# Reading a minibinder's interface with McjB

The surface this binder covers is a group of strands, a loop extending from them, and some neighbouring helices. It belongs to a bacterial protein annotated as containing the C-terminal domain of McjB, the microcin J25-processing protein. All structures and changes in binding described here are computed, not measured.

The target's sequence: MWKYKGYELPQDAPLIIGALCGLLYYEIMIHRKPLPGILAEIRTSGDGGSSPVSSADIMTKLDKLWRACDFWMIRFLRNPGPCLRRSLLLYHWCRKNGVDSKVVVGVDKNGDELKGHAWLYVNGHIYREDPVLLAREYTVMLEG

The starting binder's sequence: DNEDKERYGKIIVRVGNQTHVFPATKEMTNDYYDFLTFILQGNSQEELRKKFEEFVKKHPDDPEVKILYDIFQDFFERRLERKKRKQ

A model of the two together, with the target as the first chain:
């Protein structure tokens, strides 16, 4: 068993590959149907999950997914708007595993160009991003 | 009807100390979310302005759209002014 930055290989390889597949899937989906429809499908597909299984193992896998998405986005998928695809993928993961979550979309308050950002709440807290920075830089336009 | 509104959520806009919460119709909600997705895709400011104007034209009698118009026109105008100052 090989370990690298908290990954256990080859056991985590499906999760790393799944991140790439999920990013590609949501890239297609955001161009094929309205966002509310995508969110509704995610909510209904995961409603039967067990909340007590929202364990340290599930949260560790969520962290691994986040970092894998970052890797794939930086190395191969450098187009604008990567945060929405990542947020949708992680939202789907959370719903499948009974983790309380929601997607938030905001627009920047003070930038030279109107730009958007999507982020995730997990168990009532902003996941992996600085909440002070987000509140300072963005106006919330949608809470899913 | 209420299930559809719950599934599509609410449009929540926070500007300064004000919060606007709109019960969105299915048609208007879809078009607004489509605009937000368009923003997130990193399109040019001219494309964003054009897309937003088309959204507003499609929903001329919707009071929520009039509020969104004022908010986003302020966003577009402030950025245009900053761009001119940097030149």
């Amino acid at each position: 068993m090989w370990k690298y930055k908290g990954y256990e290989l080859p056991q985590d390889a499906p999760l790393i590959i799944g991140a790439l597949c999920g990013l590609l899937y949501y890239e297609i989906m955001i161009h094929r149907k309205p966002l509310p429809g995508i969110l509704a499908e995610i909510r209904t597909s995961g409603d039967g999950g067990s909340s007590p299984v929202s364990s340290a193992d599930i949260m560790t896998k969520l962290d691994k997914l986040w970092r894998a998405c970052d890797f794939w986005m930086i190395r191969f998928l450098r187009n604008p708007g990567p945060c929405l695809r990542r947020s949708l993928l992680l939202y789907h993961w959370c719903r499948k595993n009974g983790v309380d979550s929601k997607v938030v979309v905001g627009v920047d308050k003070n930038g030279d160009e109107l730009k958007g950002h999507a982020w995730l709440y997990v168990n009532g807290h902003i996941y992996r991003e600085d909440p002070v920075l987000l509140a300072r830089e963005y106006t919330v336009m949608l809470e899913g | 009807d209420n299930e559809d509104k719950e599934r599509y959520g609410k449009i929540i806009v926070r500007v300064g100390n004000q919060t606007h919460v709109f019960p969105a119709t299915k048609e208007m909600t879809n078009d607004y979310y489509d605009f937000l997705t368009f923003i997130l895709q990193g399109n040019s400011q001219e494309e964003l302005r054009k897309k937003f104007e088309e959204f507003v034209k499609k929903h001329p009698d919707d009071p929520e759209v009039k509020i969104l118009y004022d908010i986003f026109q302020d966003f577009f105008e402030r950025r245009l002014e900053r761009k001119k100052r940097k030149q």

The binder has 87 residues, so any higher residue number belongs to the target. Each step applies one or two binder mutations to the running best and compares the result with it.

## Helix 2, the first strand and the target's loop

Binder Leu40, in helix 2, sits against the target's Leu84, Val105, Gly116 and His117 and shares a backbone hydrogen bond with the target's Gly81. Arg79, in helix 4, lies along the target's loop, making hydrogen bonds and a salt bridge to Asp108. Do Leu40Pro and Arg79Leu reduce predicted affinity?

Yes, it seems to fall sharply, and no reliable bound arrangement emerges. Proline lacks a backbone NH and strains helices, making it a plausible cause, but the two mutations cannot be separated.

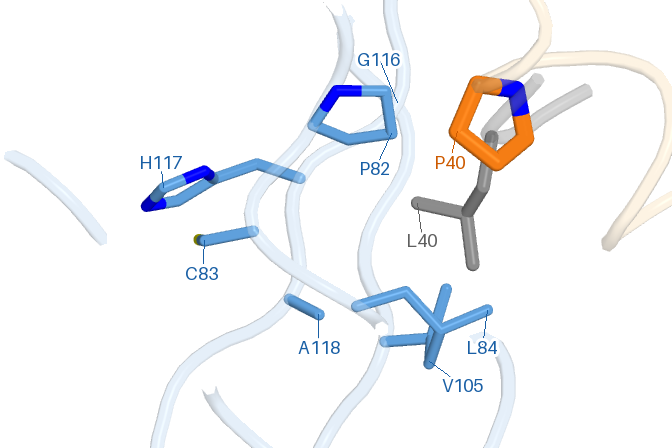
Leu40Pro near the target's Leu84, Val105, Gly116 and His117, with the old side chain gray, the new one orange and target residues blue. The close-ups each come from a single predicted structure, whose polar contacts are dashed; the text follows the consensus of the predictions, so the two can differ.

In the binder's first strand, Ile11 grazes Met141 and Ile12 rests on Glu143. How would you categorise Ile11Val with Ile12Lys: enhancing, reducing or neutral?

Neutral, by prediction, so the starting design stays. Val11 keeps no steady contact, Lys12 only brushes Leu142 and Glu143, and binder Arg7 loses its hydrogen bond to the target's Arg43. Placing a positive charge near Glu143 evidently does not guarantee a salt bridge.

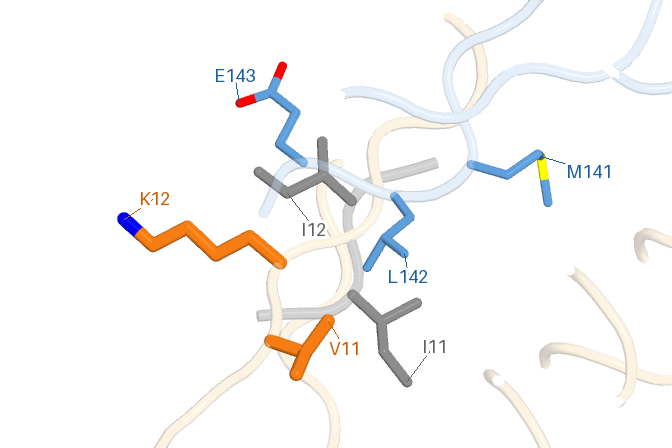
Ile11Val and Ile12Lys beside the target's Met141, Leu142 and Glu143.

Binder Leu36, in helix 2, leans on Met141 and Leu142. After Leu36Thr, does predicted binding go down?

Yes, a long way, leaving the binder's placement uncertain. Threonine is shorter, partly polar and less suited to helices, so it probably covers this hydrophobic patch poorly.

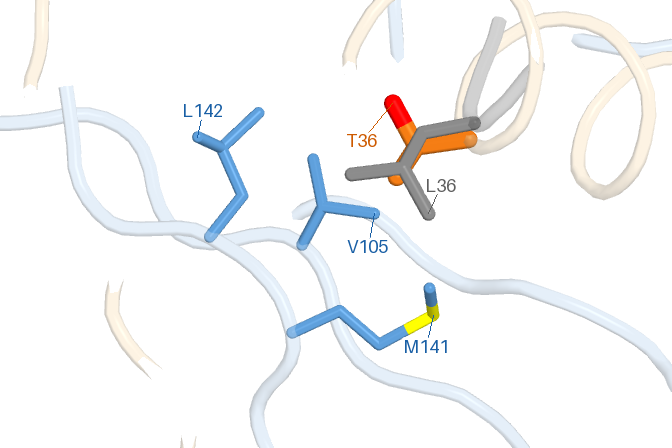
Leu36Thr facing the target's Val105, Met141 and Leu142.

Binder Leu40 still lies among the target's Leu84, Val105, Gly116 and His117. True or false: Leu40Asn strengthens predicted binding?

False; it is computed to be much weaker, with no dependable docking. Asparagine is close to leucine in size, which suggests the trouble is burying a polar amide in a largely nonpolar pocket.

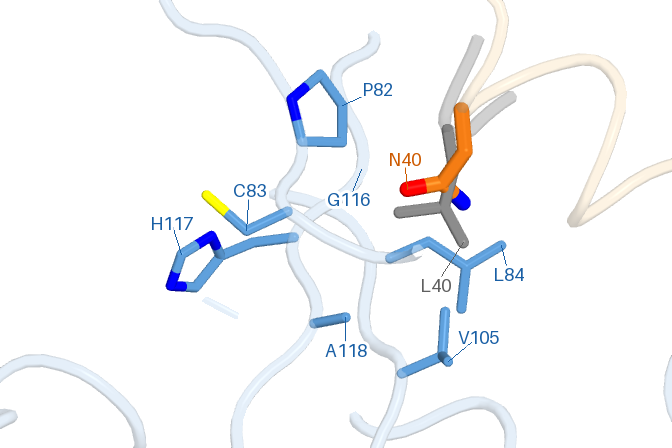
Leu40Asn among the target's Leu84, Val105, Gly116 and His117.

Binder Gln41 hydrogen-bonds to the target's His31, while Phe75, in helix 4, covers Val107, Leu114 and Met141. If we make Gln41Leu and Phe75Leu, do we lose predicted affinity?

No, we gain it, and this pair enters the running best. Leu41 lightly touches the target's Ile30, Pro80 and Gly81, Leu75 keeps only Leu114, and binder Arg79 loses its hydrogen bond to Glu113. These contacts do not explain the gain, and neither mutation can claim it alone.

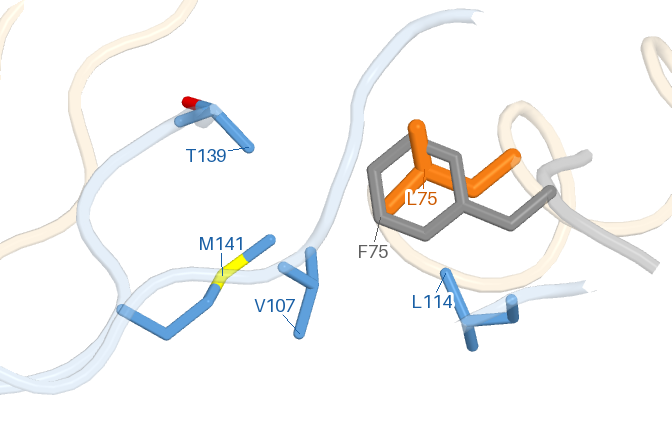
Phe75Leu with the target's Val107, Leu114, Thr139 and Met141.

In this running best, binder Tyr8 skims the target's Pro36 and Arg43. Tyr32, in helix 2, lies against Met141 and hydrogen-bonds to its backbone. In which direction do Tyr8Glu and Tyr32Arg shift predicted affinity?

Steeply downward, with no trustworthy model of the complex. Both mutations trade a ring for a charge, but Tyr32 had more contact to lose and seems the likelier cause.

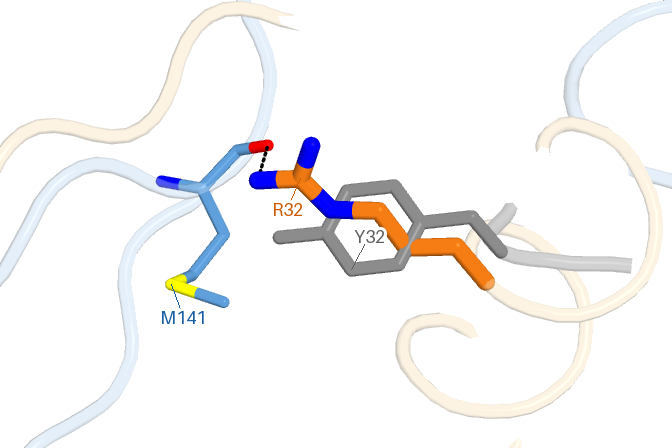
Tyr32Arg next to the target's Met141.

Binder Arg79 forms a salt bridge with Asp108, hydrogen-bonds to the backbones of Asp108 and Gly111, and lies along Asp112 to Leu114. Does Arg79Ala reduce predicted affinity?

No, affinity seems to increase, and Ala79 is carried forward. It sits against Asp112 and Glu113, while binder Leu75 reaches Lys109, Arg82 meets Asp112, and Lys83 forms a salt bridge with Glu113. The small side chain may let helix and loop settle together, giving neighbouring residues contacts that outweigh those lost.

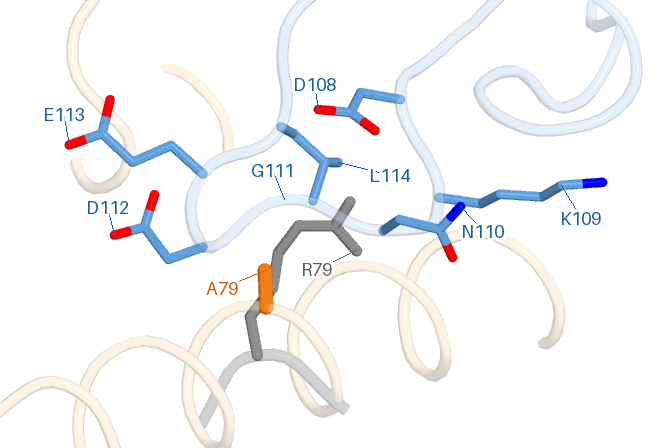
Arg79Ala beside the target's loop from Asp108 to Leu114.

## The strand pairing and the face of helix 2

Binder Ile12 now shares a backbone hydrogen bond with Leu142 as well as touching Glu143. Phe72, in helix 4, spans Leu114 and Met141. Would you class Ile12Val with Phe72Leu as enhancing, reducing or neutral?

Predicted affinity is about the same, and neither mutation is kept. Val12 preserves both interactions, as suits another strand-favouring residue. Leu72 retains Met141 but lets go of Leu114, apparently at little cost.

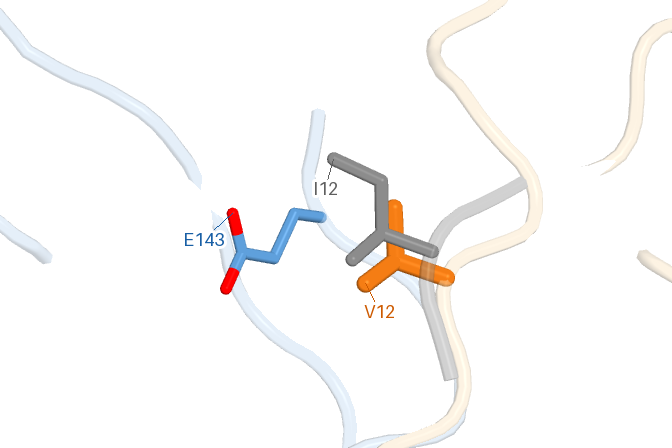
Ile12Val alongside the target's Glu143.

Binder Ile12 thus still adjoins Leu142 and Glu143, and Tyr33 spreads over the target's Leu35, Pro36 and Leu142. Does predicted binding drop after Ile12Thr and Tyr33Gly?

No, it rises instead, and both join the running best. Thr12 keeps the strand contacts, while Gly33 scarcely reaches the target's Leu35 and Pro36. Binder Tyr8, Thr29 and Asn30 gain contacts with the target's Gly37, Pro36 and Pro34, respectively. Removing the ring may allow a closer approach, though threonine's share is unknown.

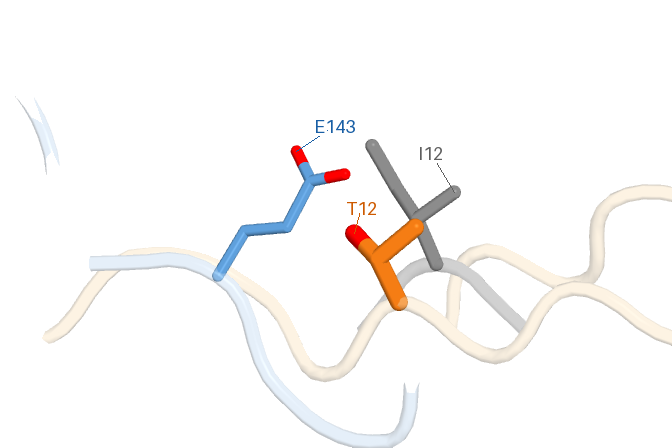
Ile12Thr alongside the target's Glu143.

Binder Tyr32 continues to rest on Met141 and hydrogen-bond to its backbone. True or false: Tyr32Asp improves predicted binding?

False; modelled binding weakens greatly, and the binder finds no convincing position. Aspartate probably offers neither the reach nor the nonpolar surface of tyrosine. This mutation alone is enough to cause the loss.

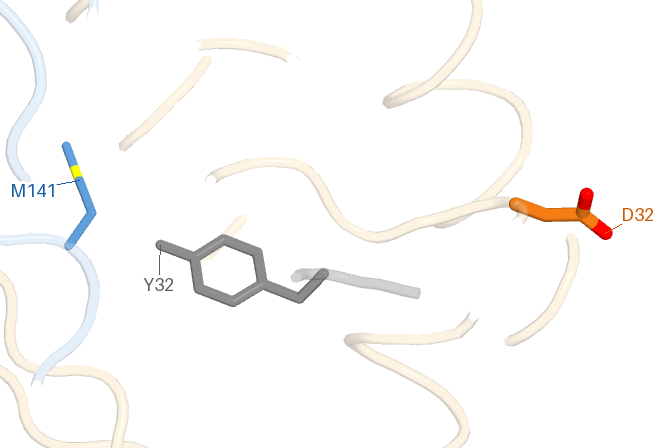
Tyr32Asp near the target's Met141, with the variant overlaid on the earlier design's pose.

Binder Ile11 lightly touches Met141 and Leu142, and Leu36 now nestles among Val105, Met141 and Leu142. If we make Ile11Val and Leu36Tyr, is predicted affinity lost?

Yes, a great deal of it. Val11 just grazes Met141, and Tyr36 trades Met141 for Val107. Binder Arg14 and Tyr32 lose their hydrogen bonds to the backbones of Val140 and Met141. Since Ile11Val was tolerated in an earlier pair, the likelier cause is a bulky tyrosine prying the surfaces apart.

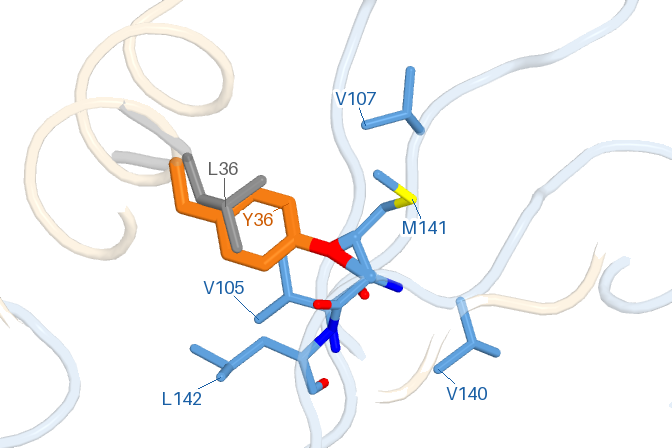
Leu36Tyr among the target's Val105, Val107, Val140, Met141 and Leu142.

Binder Thr29 rests against the target's Pro36. Which way does Thr29Ala move predicted affinity?

Neither way; it is likely unchanged, and threonine stays. Alanine makes only faint contact with the proline, suggesting that this contact contributes little.

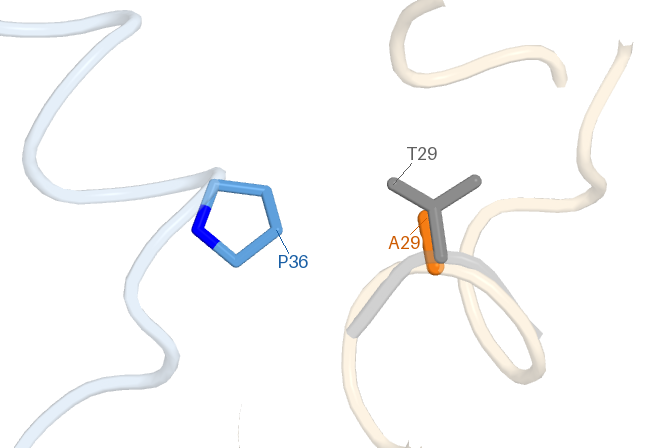
Thr29Ala beside the target's Pro36.

## The hydrophobic patches and helix 4

Binder Leu40 occupies its pocket of the target's Leu84, Val105, Gly116 and His117, and Phe76, in helix 4, lies on Leu114. Do Leu40Met and Phe76Lys reduce predicted affinity?

Yes, it seems to decrease. Met40 keeps the pocket contacts and adds Ala118, but Lys76 hardly meets Leu114. Binder Phe72 and Leu75 also lose Leu114, and Leu36 loses Val105. A charged residue may unsettle the hydrophobic cluster around Leu114.

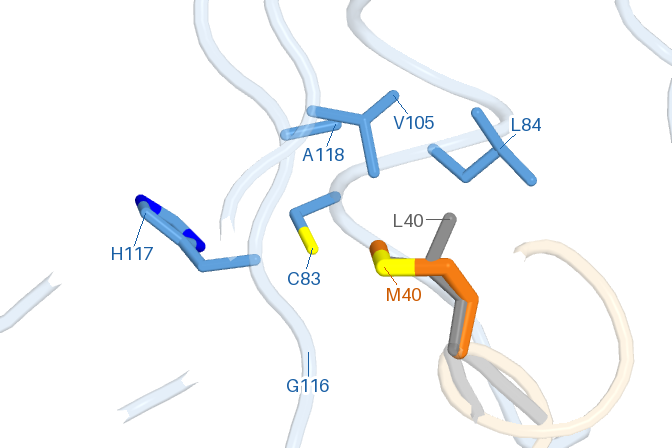
Leu40Met among the target's Leu84, Val105, Gly116, His117 and Ala118.

Binder Tyr8 lies against the target's Pro36 and Gly37, with Leu40 in its usual pocket. Is Tyr8Phe with Leu40Met enhancing, reducing or neutral?

It is predicted to be neutral, so the running best stands. Phe8 adds contact with the target's Ala40, and Met40 again reaches Ala118. Methionine appears tolerable, which points to Phe76Lys as the previous step's problem, unless Phe8 is masking a cost.

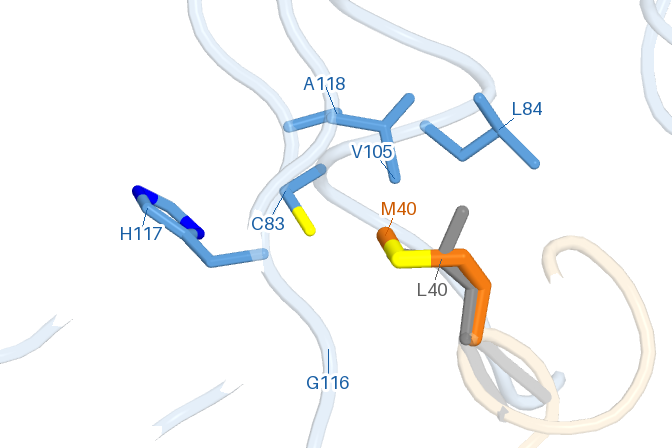
Leu40Met, from the variant with Tyr8Phe, near the target's Leu84, Val105, His117 and Ala118.

Binder Arg14, in the first strand, touches Val140 and pairs with its backbone, while Phe76 covers Leu114. After Arg14Tyr and Phe76Leu, does predicted binding go down?

Yes, it does. Tyr14 keeps the pairing and adds a hydrogen bond to Glu143, and Leu76 still meets Leu114. However, binder Leu75 loses Leu114 and Tyr8 loses the target's Gly37. The new bond may not repay looser packing, although either mutation could be responsible.

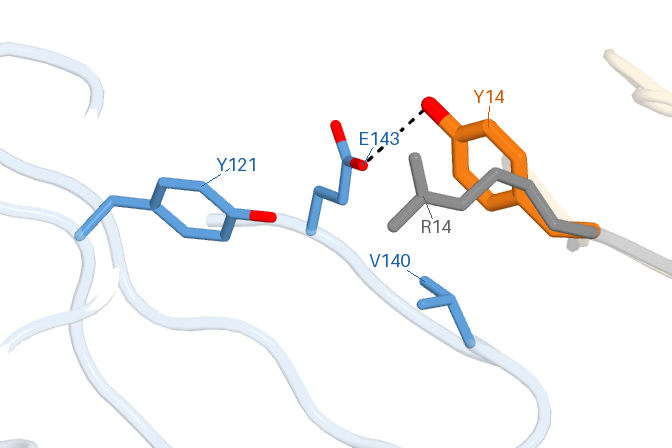
Arg14Tyr with the target's Tyr121, Val140 and Glu143.

Binder Leu36 touches Val105, Met141 and Leu142, and Phe76 sits on Leu114. True or false: Leu36Ala with Phe76Gln strengthens predicted binding?

False; it is expected to weaken. Ala36 reaches only Met141, which binder Phe35 and Ile39 now also touch. Gln76 stays on Leu114, but Phe72 and Leu75 slip away from it. Both hydrophobic patches probably end up less well filled.

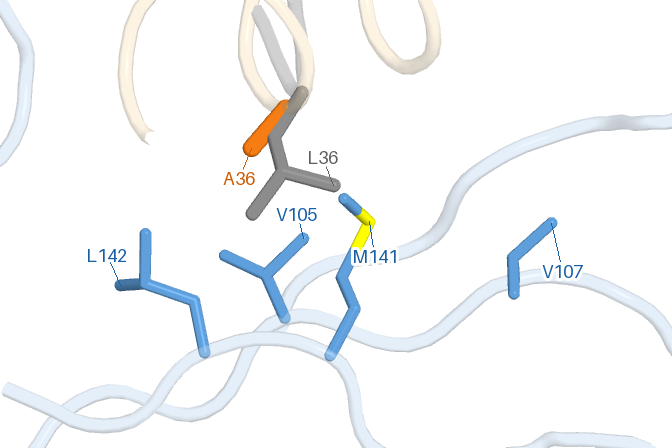
Leu36Ala facing the target's Val105, Val107, Met141 and Leu142.

Binder Tyr32 holds Met141 through its ring and a hydrogen bond, while Phe76 contacts Leu114. If we make Tyr32Glu and Phe76Met, do we lose predicted affinity?

Yes, heavily. Met76 keeps Leu114, but Glu32 makes no lasting contact. Nearby interactions rearrange, with binder Tyr8 leaving the target's Pro36 and Gly37, and Thr12 leaving Glu143. The result resembles the other charged replacements of Tyr32, making that position the main suspect.

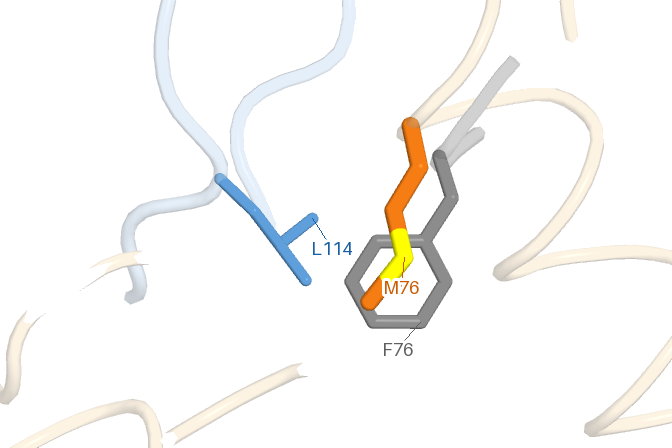
Phe76Met against the target's Leu114.

Binder Leu36 sits among Val105, Met141 and Leu142. Arg82, in helix 4, hydrogen-bonds to the backbone of Lys109, Asn110 and Gly111 and touches Asp112. In which direction do Leu36Phe and Arg82Trp shift predicted affinity?

Far downward. Phe36 exchanges Leu142 for Val107, Trp82 lies on the loop without arginine's hydrogen bonds, and binder Lys83 loses its salt bridge to Glu113. Crowding at position 36 and lost polar contacts could both contribute.

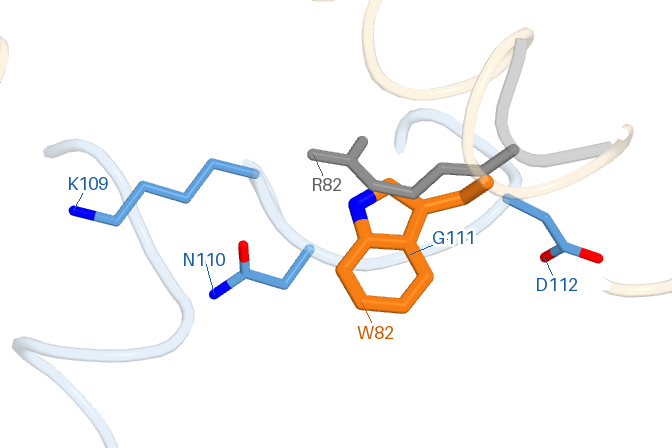
Arg82Trp beside the target's Lys109, Asn110, Gly111 and Asp112.

## What this surface asks of a binder

The overall best carries Ile12Thr, Tyr33Gly, Gln41Leu, Phe75Leu and Arg79Ala. It is predicted to bind far better than the start, with a confidently modelled interface.

Its sequence: DNEDKERYGKITVRVGNQTHVFPATKEMTNDYGDFLTFILLGNSQEELRKKFEEFVKKHPDDPEVKILYDIFQDLFERALERKKRKQ

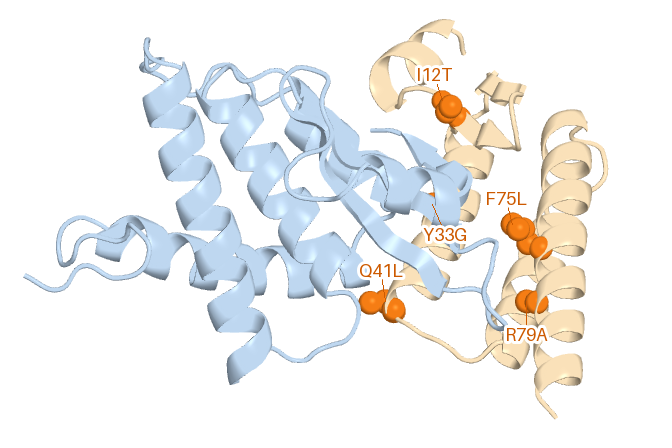
The final complex, with the target pale blue, the binder pale orange and side chains that differ from the start as orange spheres.

The predictions favor an interface carried by binder positions 32, 36 and 40. Tyrosine at 32 covers Met141 and bonds to its backbone. Leucine at 36 fits among Val105, Met141 and Leu142, where every smaller or aromatic replacement came with a loss. Position 40 wants leucine, or perhaps methionine, for the pocket by the target's Leu84 and Val105.

Around that core, the predictions favor backbone pairing from binder positions 12 and 14 to Leu142 and Val140, and hydrophobic cover for Leu114. Phe76 is worth keeping there, although it was only ever changed alongside another residue. Along the target's loop, they favor a small residue at binder position 79, with Arg82 supplying hydrogen bonds and Lys83 and Lys86 meeting Glu113 and Asp112. Glycine at 33 and leucines at 41 and 75 also belong to the best design, but arrived in paired mutations.

The changes to avoid, on these predictions, are charges at binder position 32, polar or ill-sized side chains at 36, and asparagine or probably proline at 40.